# Changing a minibinder against a lasso peptide biosynthesis B2 protein

The target is the lasso peptide biosynthesis B2 protein from Caldilineae.

Target sequence: MRLLIPEINKRRHSLAARFETLPLPDFLAELTPPEPDLATVNPDALRNLIDAVAQLDWRSPFGICLRRALLRYHFLRRAGLELSIVFGVRFRQIHEPTGIAGHAWNTLDGQPYCEREEDYLGFTVMYEWPEPEGRGGEPEGSRRPDEPLR

Starting binder: NNENENLEELMREVVDSLSDEQIKKFFSLLFAFLIGRPGPPTEEEIDKLTKYIMEKLGFDVDDPRVFMAFREYVLEFIKMFKFFSQ

Predicted structure:
Amino acid sequence: MRLLIPEINKRRHSLAARFETLPLPDFLAELTPPEPDLATVNPDALRNLIDAVAQLDWRSPFGICLRRALLRYHFLRRAGLELSIVFGVRFRQIHEPTGIAGHAWNTLDGQPYCEREEDYLGFTVMYEWPEPEGRGGEPEGSRRPDEPLR
Amino acid sequence: NNENENLEELMREVVDSLSDEQIKKFFSLLFAFLIGRPGPPTEEEIDKLTKYIMEKLGFDVDDPRVFMAFREYVLEFIKMFKFFSQ
């Protein structure tokens, strides 16, 4: 287990640069492991380690939830869990400065994976990766991200 | 200052006027615009996107107060999307 800490840290340090460099689907495809090469590792213990490593930057709370979700996605899929990553958004509430809040979390078998209900409740899911097979058709009112707005 | 408080009040008024379906559509249109982009949109693209969203939600695109409120939410979404990773 502790032998994974250097690899988790290396991945953690590269996430922001790759995210900024690539379109989101390409970034997530790059993050997706080809094989579950850590299948003998206990997923709960690995998750606890990932969560601890993801908290190393106390000064960036918005980056922590996305960083955690991305690291869980990568490493727990290597441990054999078919995790998805979900990107949610909401308007900020009356007690918050006016604006928009984002959150990222993981799902397993269509359910939030080791997430507190209070942290994802009220968010509108914008995107799920990998894309569900049953959603091959485009949503009503949207065709492609690059459709001209004129 | 009064201008910032007026904008914040207008933004909350606009959001309070949205149905659940309009809220979902607002975020869906924003995400669809941004998901494939390698970098931030230009100011012109932001203005066009804002008016497009207003039209799709049934708002008067020539209402300057509603435009200002939606544009601010579009900017906040872009900021959240771009810097969300850190």

All structures and binding outcomes here are computed predictions, not measurements.

Step 1. The starting binder is our first reference, and the change is A32V+F84L. Binder A32 grazes target S142 and P145, while loop residue F84 rests against target C65, L66 and G102 to A104. The predicted consequence for complex formation is essentially no difference. Neither new residue holds a steady contact, so the contacts do not explain why losing F84 is tolerated.

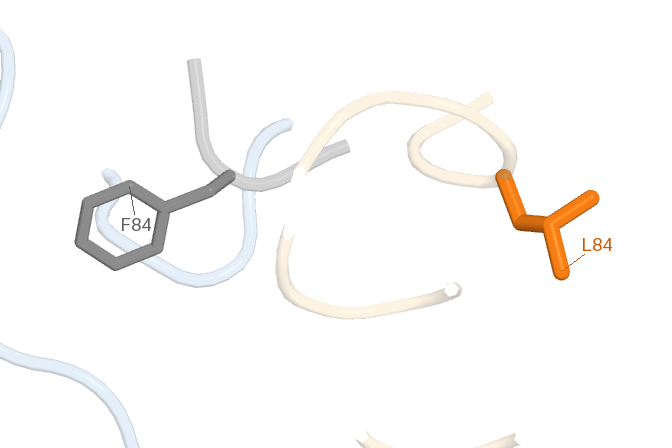
F84L, with the old binder laid onto the new pose, the old side chain gray and the new orange; target residues, elsewhere blue, are too distant to draw. Throughout, dashed lines are the polar contacts of just the one model drawn; the text follows the consensus of the predictions, so the two can differ.

Step 2. In F33V+S85N, binder F33 on helix 2 starts out brushing target P145, and loop residue S85 lies against target F19. The variant is expected to roughly keep the affinity of the reference. V33 has no lasting contact and N85 still meets F19, which probably leaves the interface much as it was.

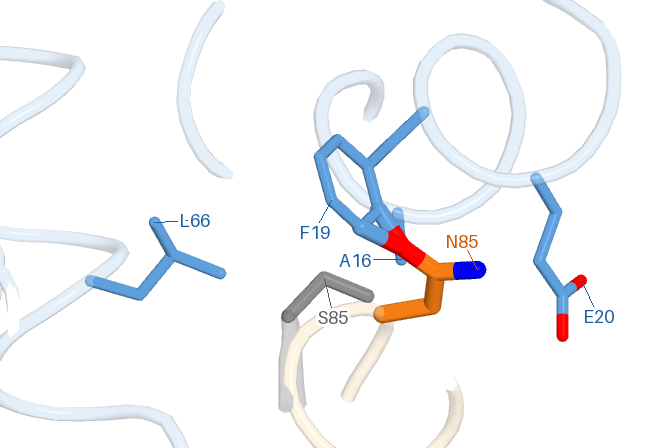
S85N with target A16, F19, E20 and L66.

Step 3. G39E alters a binder loop residue with no stable target contact. With it, the binder is modelled as neither tighter nor weaker. E39 also stays clear of the target, so its charge presumably has little to act on.

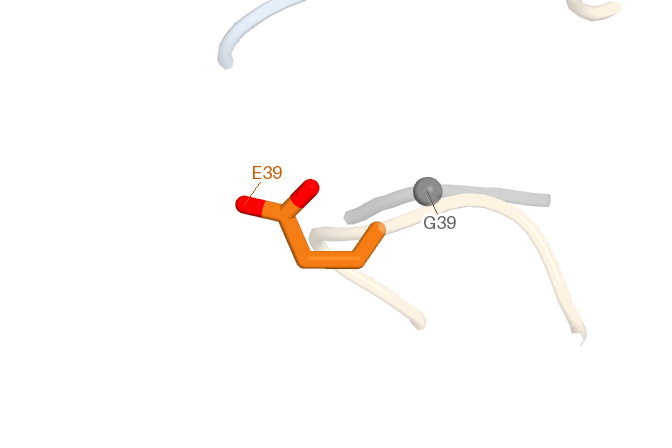
G39E, with no target residue near enough to draw.

Step 4. Y73N+E76W alters helix 4, where binder Y73 covers target F91 and T98 to I100, and E76 meets target G99 and I100. Against the reference, predicted binding is judged worse. N73 retains only F91, while W76 lies along T98 to I100. The tryptophan may be unable to replace the tyrosine ring's broad packing.

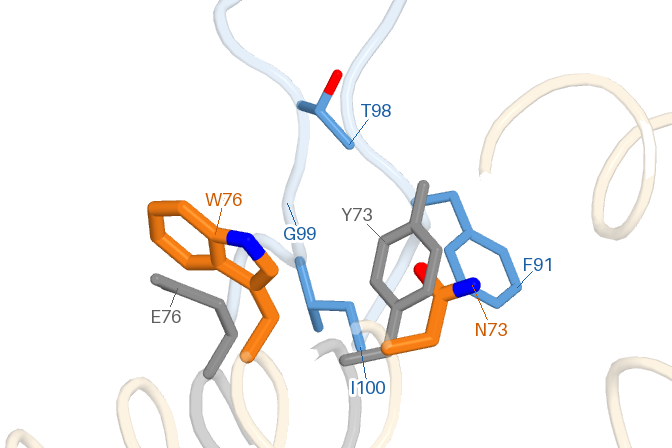
Y73N+E76W with target F91, T98, G99 and I100.

Step 5. F31W+I35F enlarges two helix 2 residues: F31 touches target L24, M126 and Y127, and I35 touches target L24, P25 and Y127. The computed effect on binding is negligible. W31 adds target F87 while F35 gives up L24, suggesting that this hydrophobic patch accepts extra bulk without rewarding it.

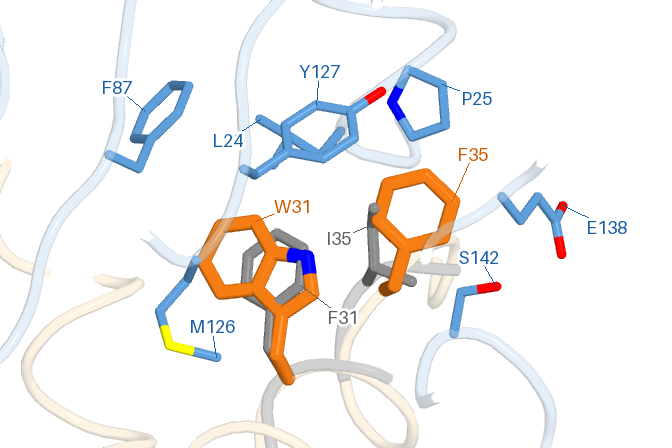
F31W+I35F with target L24, P25, F87, M126 and Y127.

Step 6. Next comes F27L+K82P. Binder F27 on helix 2 sits against target V89, R90, F91 and I100, and K82 on helix 4 skims target F19. The variant is predicted to lose affinity. L27 reaches target M126 but drops R90 and I100, and P82 settles on F19. Either the missing ring or proline's strain on a helix could be responsible.

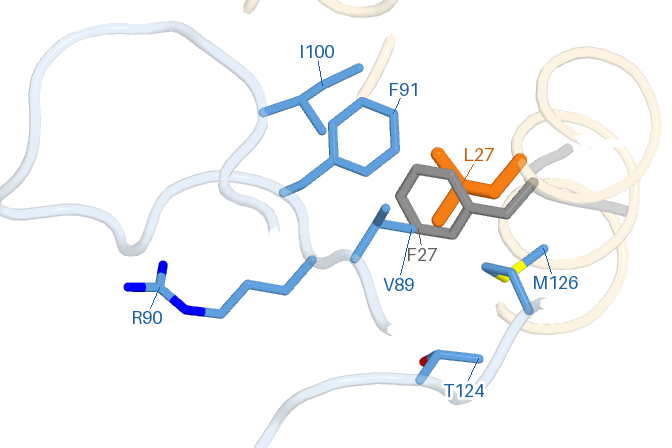
F27L with target V89, R90, F91, I100 and M126.

Step 7. F27L+S85Y pairs the same replacement of F27 with a change at binder S85, beside target F19. The binder becomes weaker in the prediction. Y85 keeps F19, and L27 again lacks target R90 and I100. Two losses sharing F27L implicate the smaller side chain, although neither isolates it.

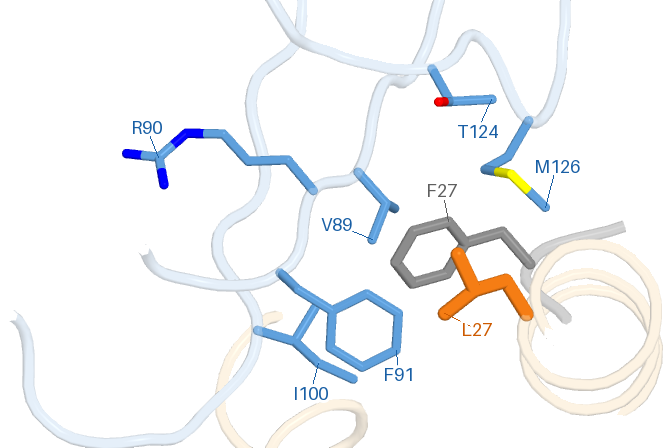
F27L amid target V89 to F91, I100, T124 and M126.

Step 8. In F83S+F84W, binder F83 at the end of helix 4 has no steady partner, while F84 contacts target C65, L66 and G102 to A104. Computed binding is judged better, and this variant becomes the reference. S83 lightly touches target P61 and F62, W84 lies against target F19 and L66, and binder F27 adds target M126. The larger ring may suit this nonpolar site, but the serine could also contribute.

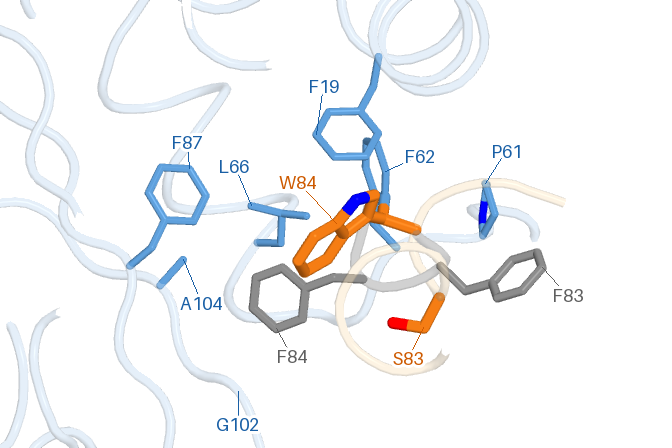
F83S+F84W with target F19, P61, F62, L66 and F87.

Step 9. F27Y+S28A+M80L changes F27, which spans target V89 to F91, I100, T124 and M126; S28, which grazes M126; and M80 on helix 4, which meets target V89 and G102. The predicted consequence is a large loss. No reliable bound arrangement emerges, so there are no new contacts to interpret.

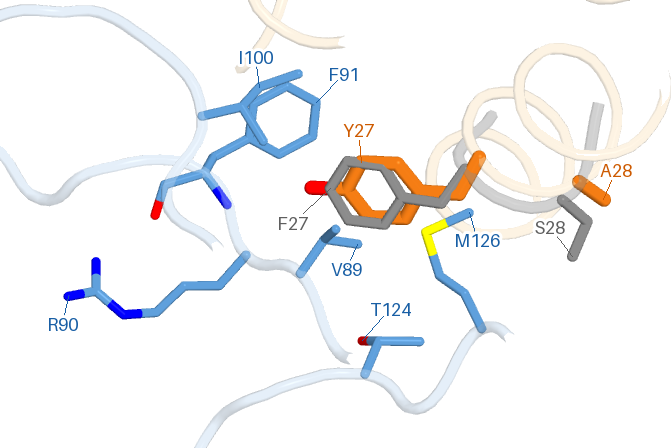
F27Y+S28A with target V89, F91, I100, T124 and M126.

Step 10. F27Y+M80L replaces the same two neighbours of target V89 while leaving binder S28 alone. This variant is expected to lose much affinity. Again it cannot be placed with confidence, so the loss does not require S28A. Burying a tyrosine hydroxyl may be costly, or branched leucine may fit worse than flexible methionine.

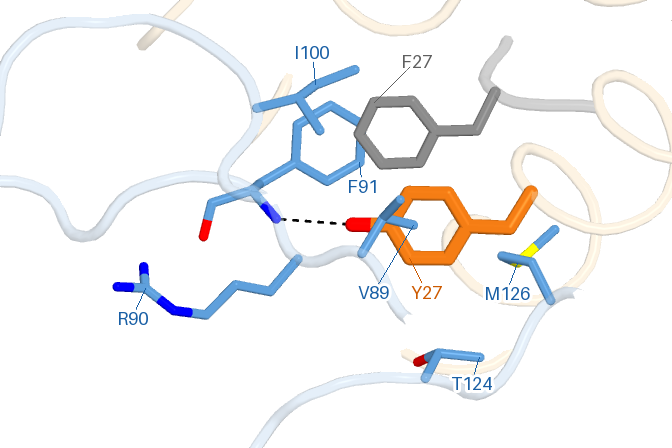
F27Y with target V89, R90, F91, I100 and M126.

Step 11. V15E+W84Q+Q86A alters V15 on helix 1, which touches target F91, and the binder's tail, where W84 meets target F19 and L66 and Q86 meets target P61. The modelled binder becomes weaker. It shifts on the target: E15 keeps F91, Q84 keeps only L66, and A86 skims target D57, S60 and R67. Placing polar groups against hydrophobic partners is a likely cost.

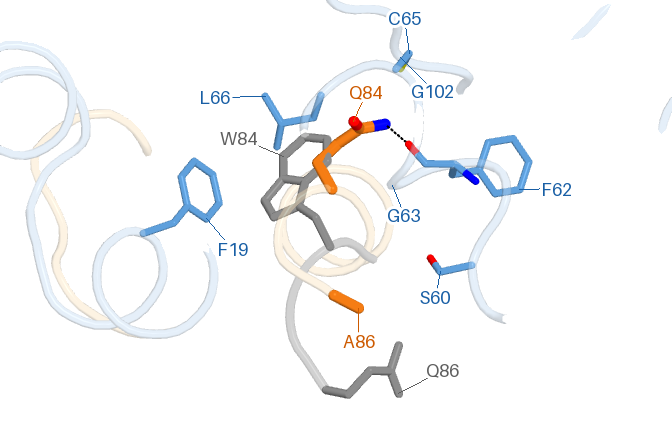
W84Q+Q86A with target F19, S60, F62, C65 and L66.

Step 12. E45Q removes a negative charge from helix 3, at a position with no steady target contact. Predicted binding is judged better, and the change joins the reference. Q45 has no stable partner either, though the backbone of binder Q86 gains a hydrogen bond to target R92. The local contacts do not explain the gain.

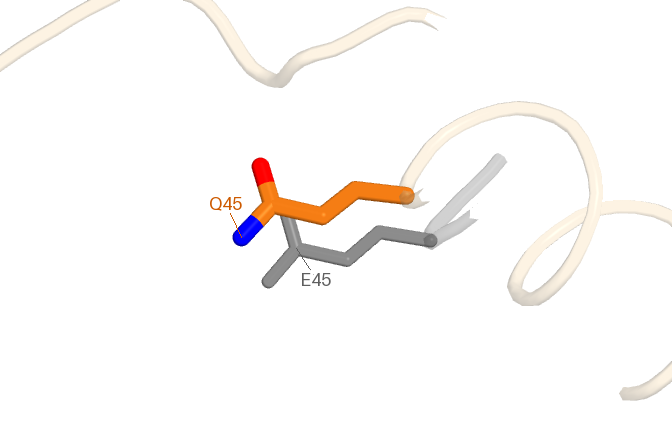
E45Q, with no target residue within drawing range.

Step 13. Consider F27D+R37M+S83E. Binder F27 occupies the patch around target V89 and F91, loop residue R37 brushes target L22 and P23, and S83 now touches target F62 and shares a backbone hydrogen bond with target G63. The computed result is a large loss of binding. No trustworthy pose remains; burying aspartate's charge in a hydrophobic patch is one plausible cause.

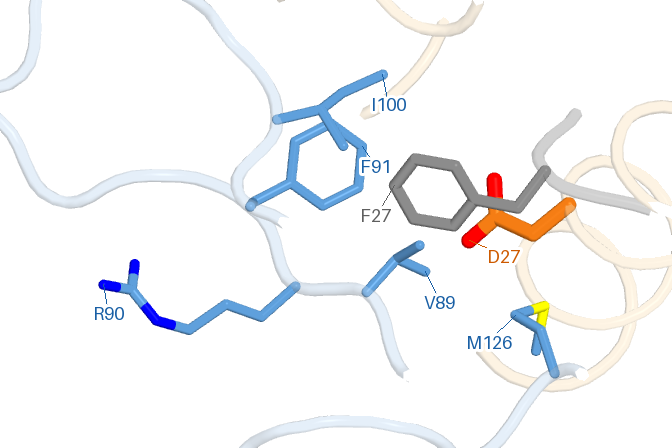
F27D with target V89, R90, F91, I100 and M126.

Step 14. In I23K+G36M+E55R, I23 on helix 2 contacts target F91, loop residue G36 grazes target P23, and E55 on helix 3 has no regular partner. The variant is predicted to gain affinity and becomes the reference. K23 retains F91, M36 lies against target P23 and P25, and R55 remains free. Binder P38 now meets target T21, and binder G39 forms a backbone hydrogen bond with target E20. A better seated loop may explain the gain, though the changes are not separated.

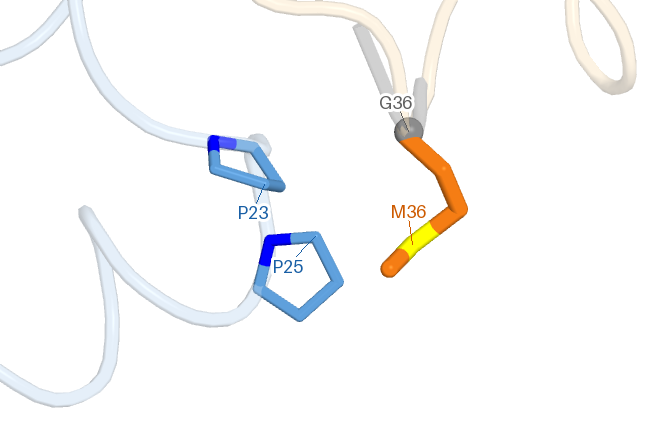
G36M with target P23 and P25.

Step 15. F77L+S85K replaces F77 on helix 4, which presses on target V89 and I100, and S85, which skims target G63, R92 and G102. The binder is modelled as far weaker. L77 keeps only I100, K85 brushes target A16 and E20, and the new contacts of binder P38 and G39 disappear. Leucine may be too small to bridge V89 and I100.

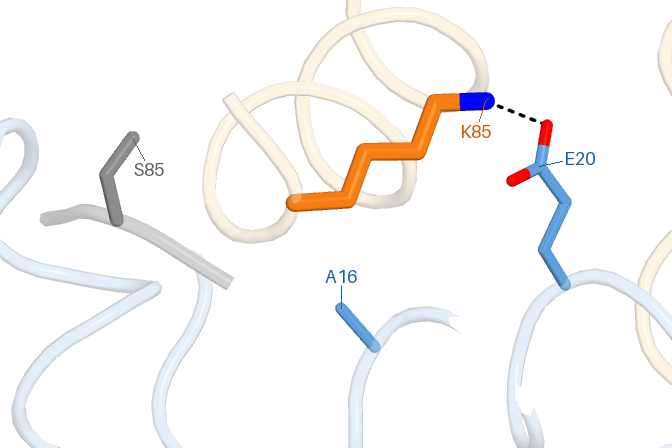
S85K with target A16 and E20, the old binder laid onto the new pose.

Step 16. G39Y+W84A changes binder G39, backbone-bonded to target E20, and W84, now nestled among target L66, F87, V89 and G102. Against the reference, computed binding is judged far worse. Y39 only grazes E20, and A84 touches target F62 and L66. Both the lost ring and the broken loop bond could matter.

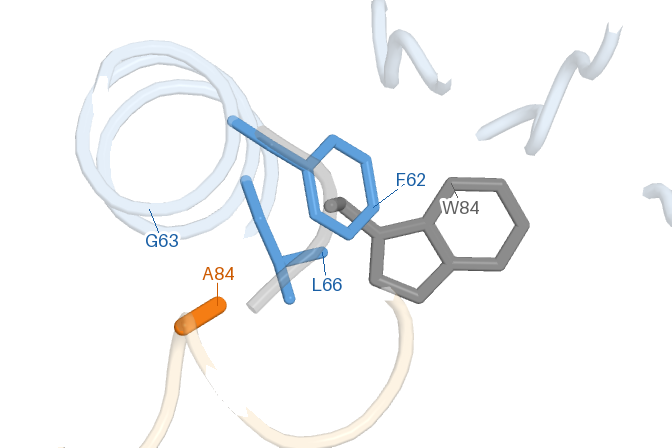
W84A with target F62, G63 and L66, the old binder laid onto the new pose.

Step 17. In F31Y+F77I, binder F31 starts against target M126 and Y127, and F77 against target V89 and I100. The predicted effect on complex formation is a large loss. Y31 keeps its partners, but I77 loses V89, the binder shifts, and its loop contacts with target E20 to L22 vanish. The resemblance to step 15 suggests that position 77 needs its ring.

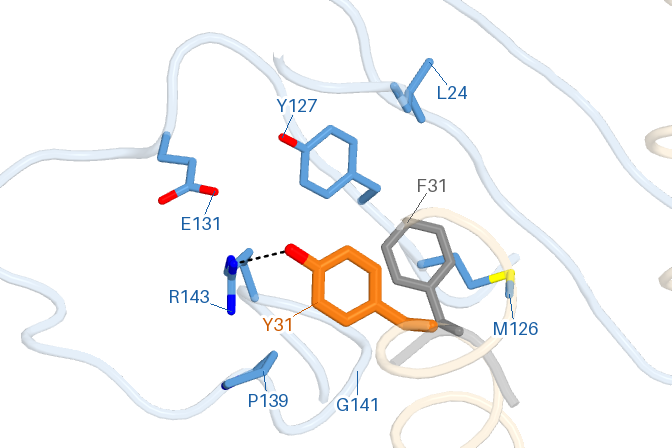
F31Y with target L24, M126 and Y127.

Step 18. F33E+F81R replaces binder F33, which lacks a steady contact, and F81 on helix 4, which lightly touches target F19 and L24. The variant is expected to gain affinity and becomes the reference. E33 meets target L149 and hydrogen bonds through its backbone to target R150. R81 lies along target E20 and hydrogen bonds to the backbone of target F19 and L22. Trading underused rings for polar contacts probably helps.

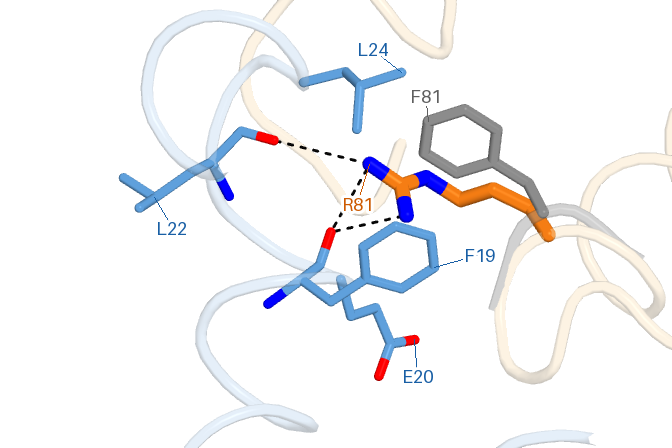
F81R with target F19, E20, L22 and L24.

The best design carries I23K+F33E+G36M+E45Q+E55R+F81R+F83S+F84W. It is predicted to bind far better than the start, with a confidently modelled interface.

Final binder: NNENENLEELMREVVDSLSDEQKKKFFSLLFAELIMRPGPPTEEQIDKLTKYIMRKLGFDVDDPRVFMAFREYVLEFIKMRKSWSQ

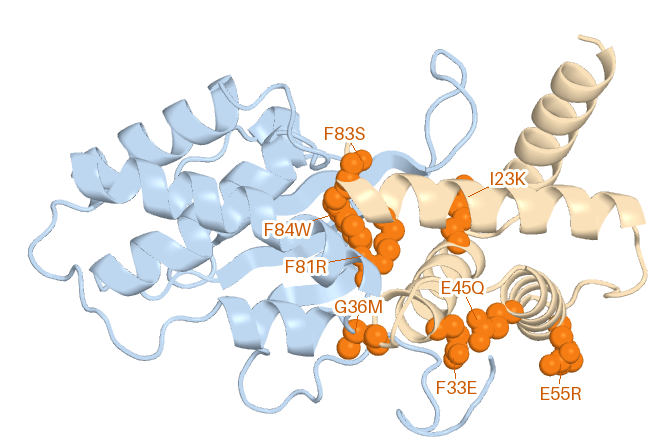
The final complex, with the target pale blue, the binder pale orange and side chains that differ from the start as orange spheres.

The predictions favor a hydrophobic centre over target V89, F91 and I100, built from binder F27, Y73 and F77, with methionine at 80 alongside. They also favor tryptophan at binder 84, which in the final model lies among target F19, L66 and F87 and hydrogen bonds to the backbone of target G88 and H103. Binder positions 31 and 35 tolerate larger hydrophobic residues.

At the rim, the favored binder has methionine at 36 against target P25, arginine at 81 donating hydrogen bonds to the target backbone, and backbone bonds from G39 and S83. Neutral glutamine is preferred to glutamate at 45, the only gain traced to a single change. Although the evidence comes from combined changes, the predictions argue against shrinking the rings at binder 27, 73 and 77, adding polarity at 27, or exchanging W84 for a small or polar residue.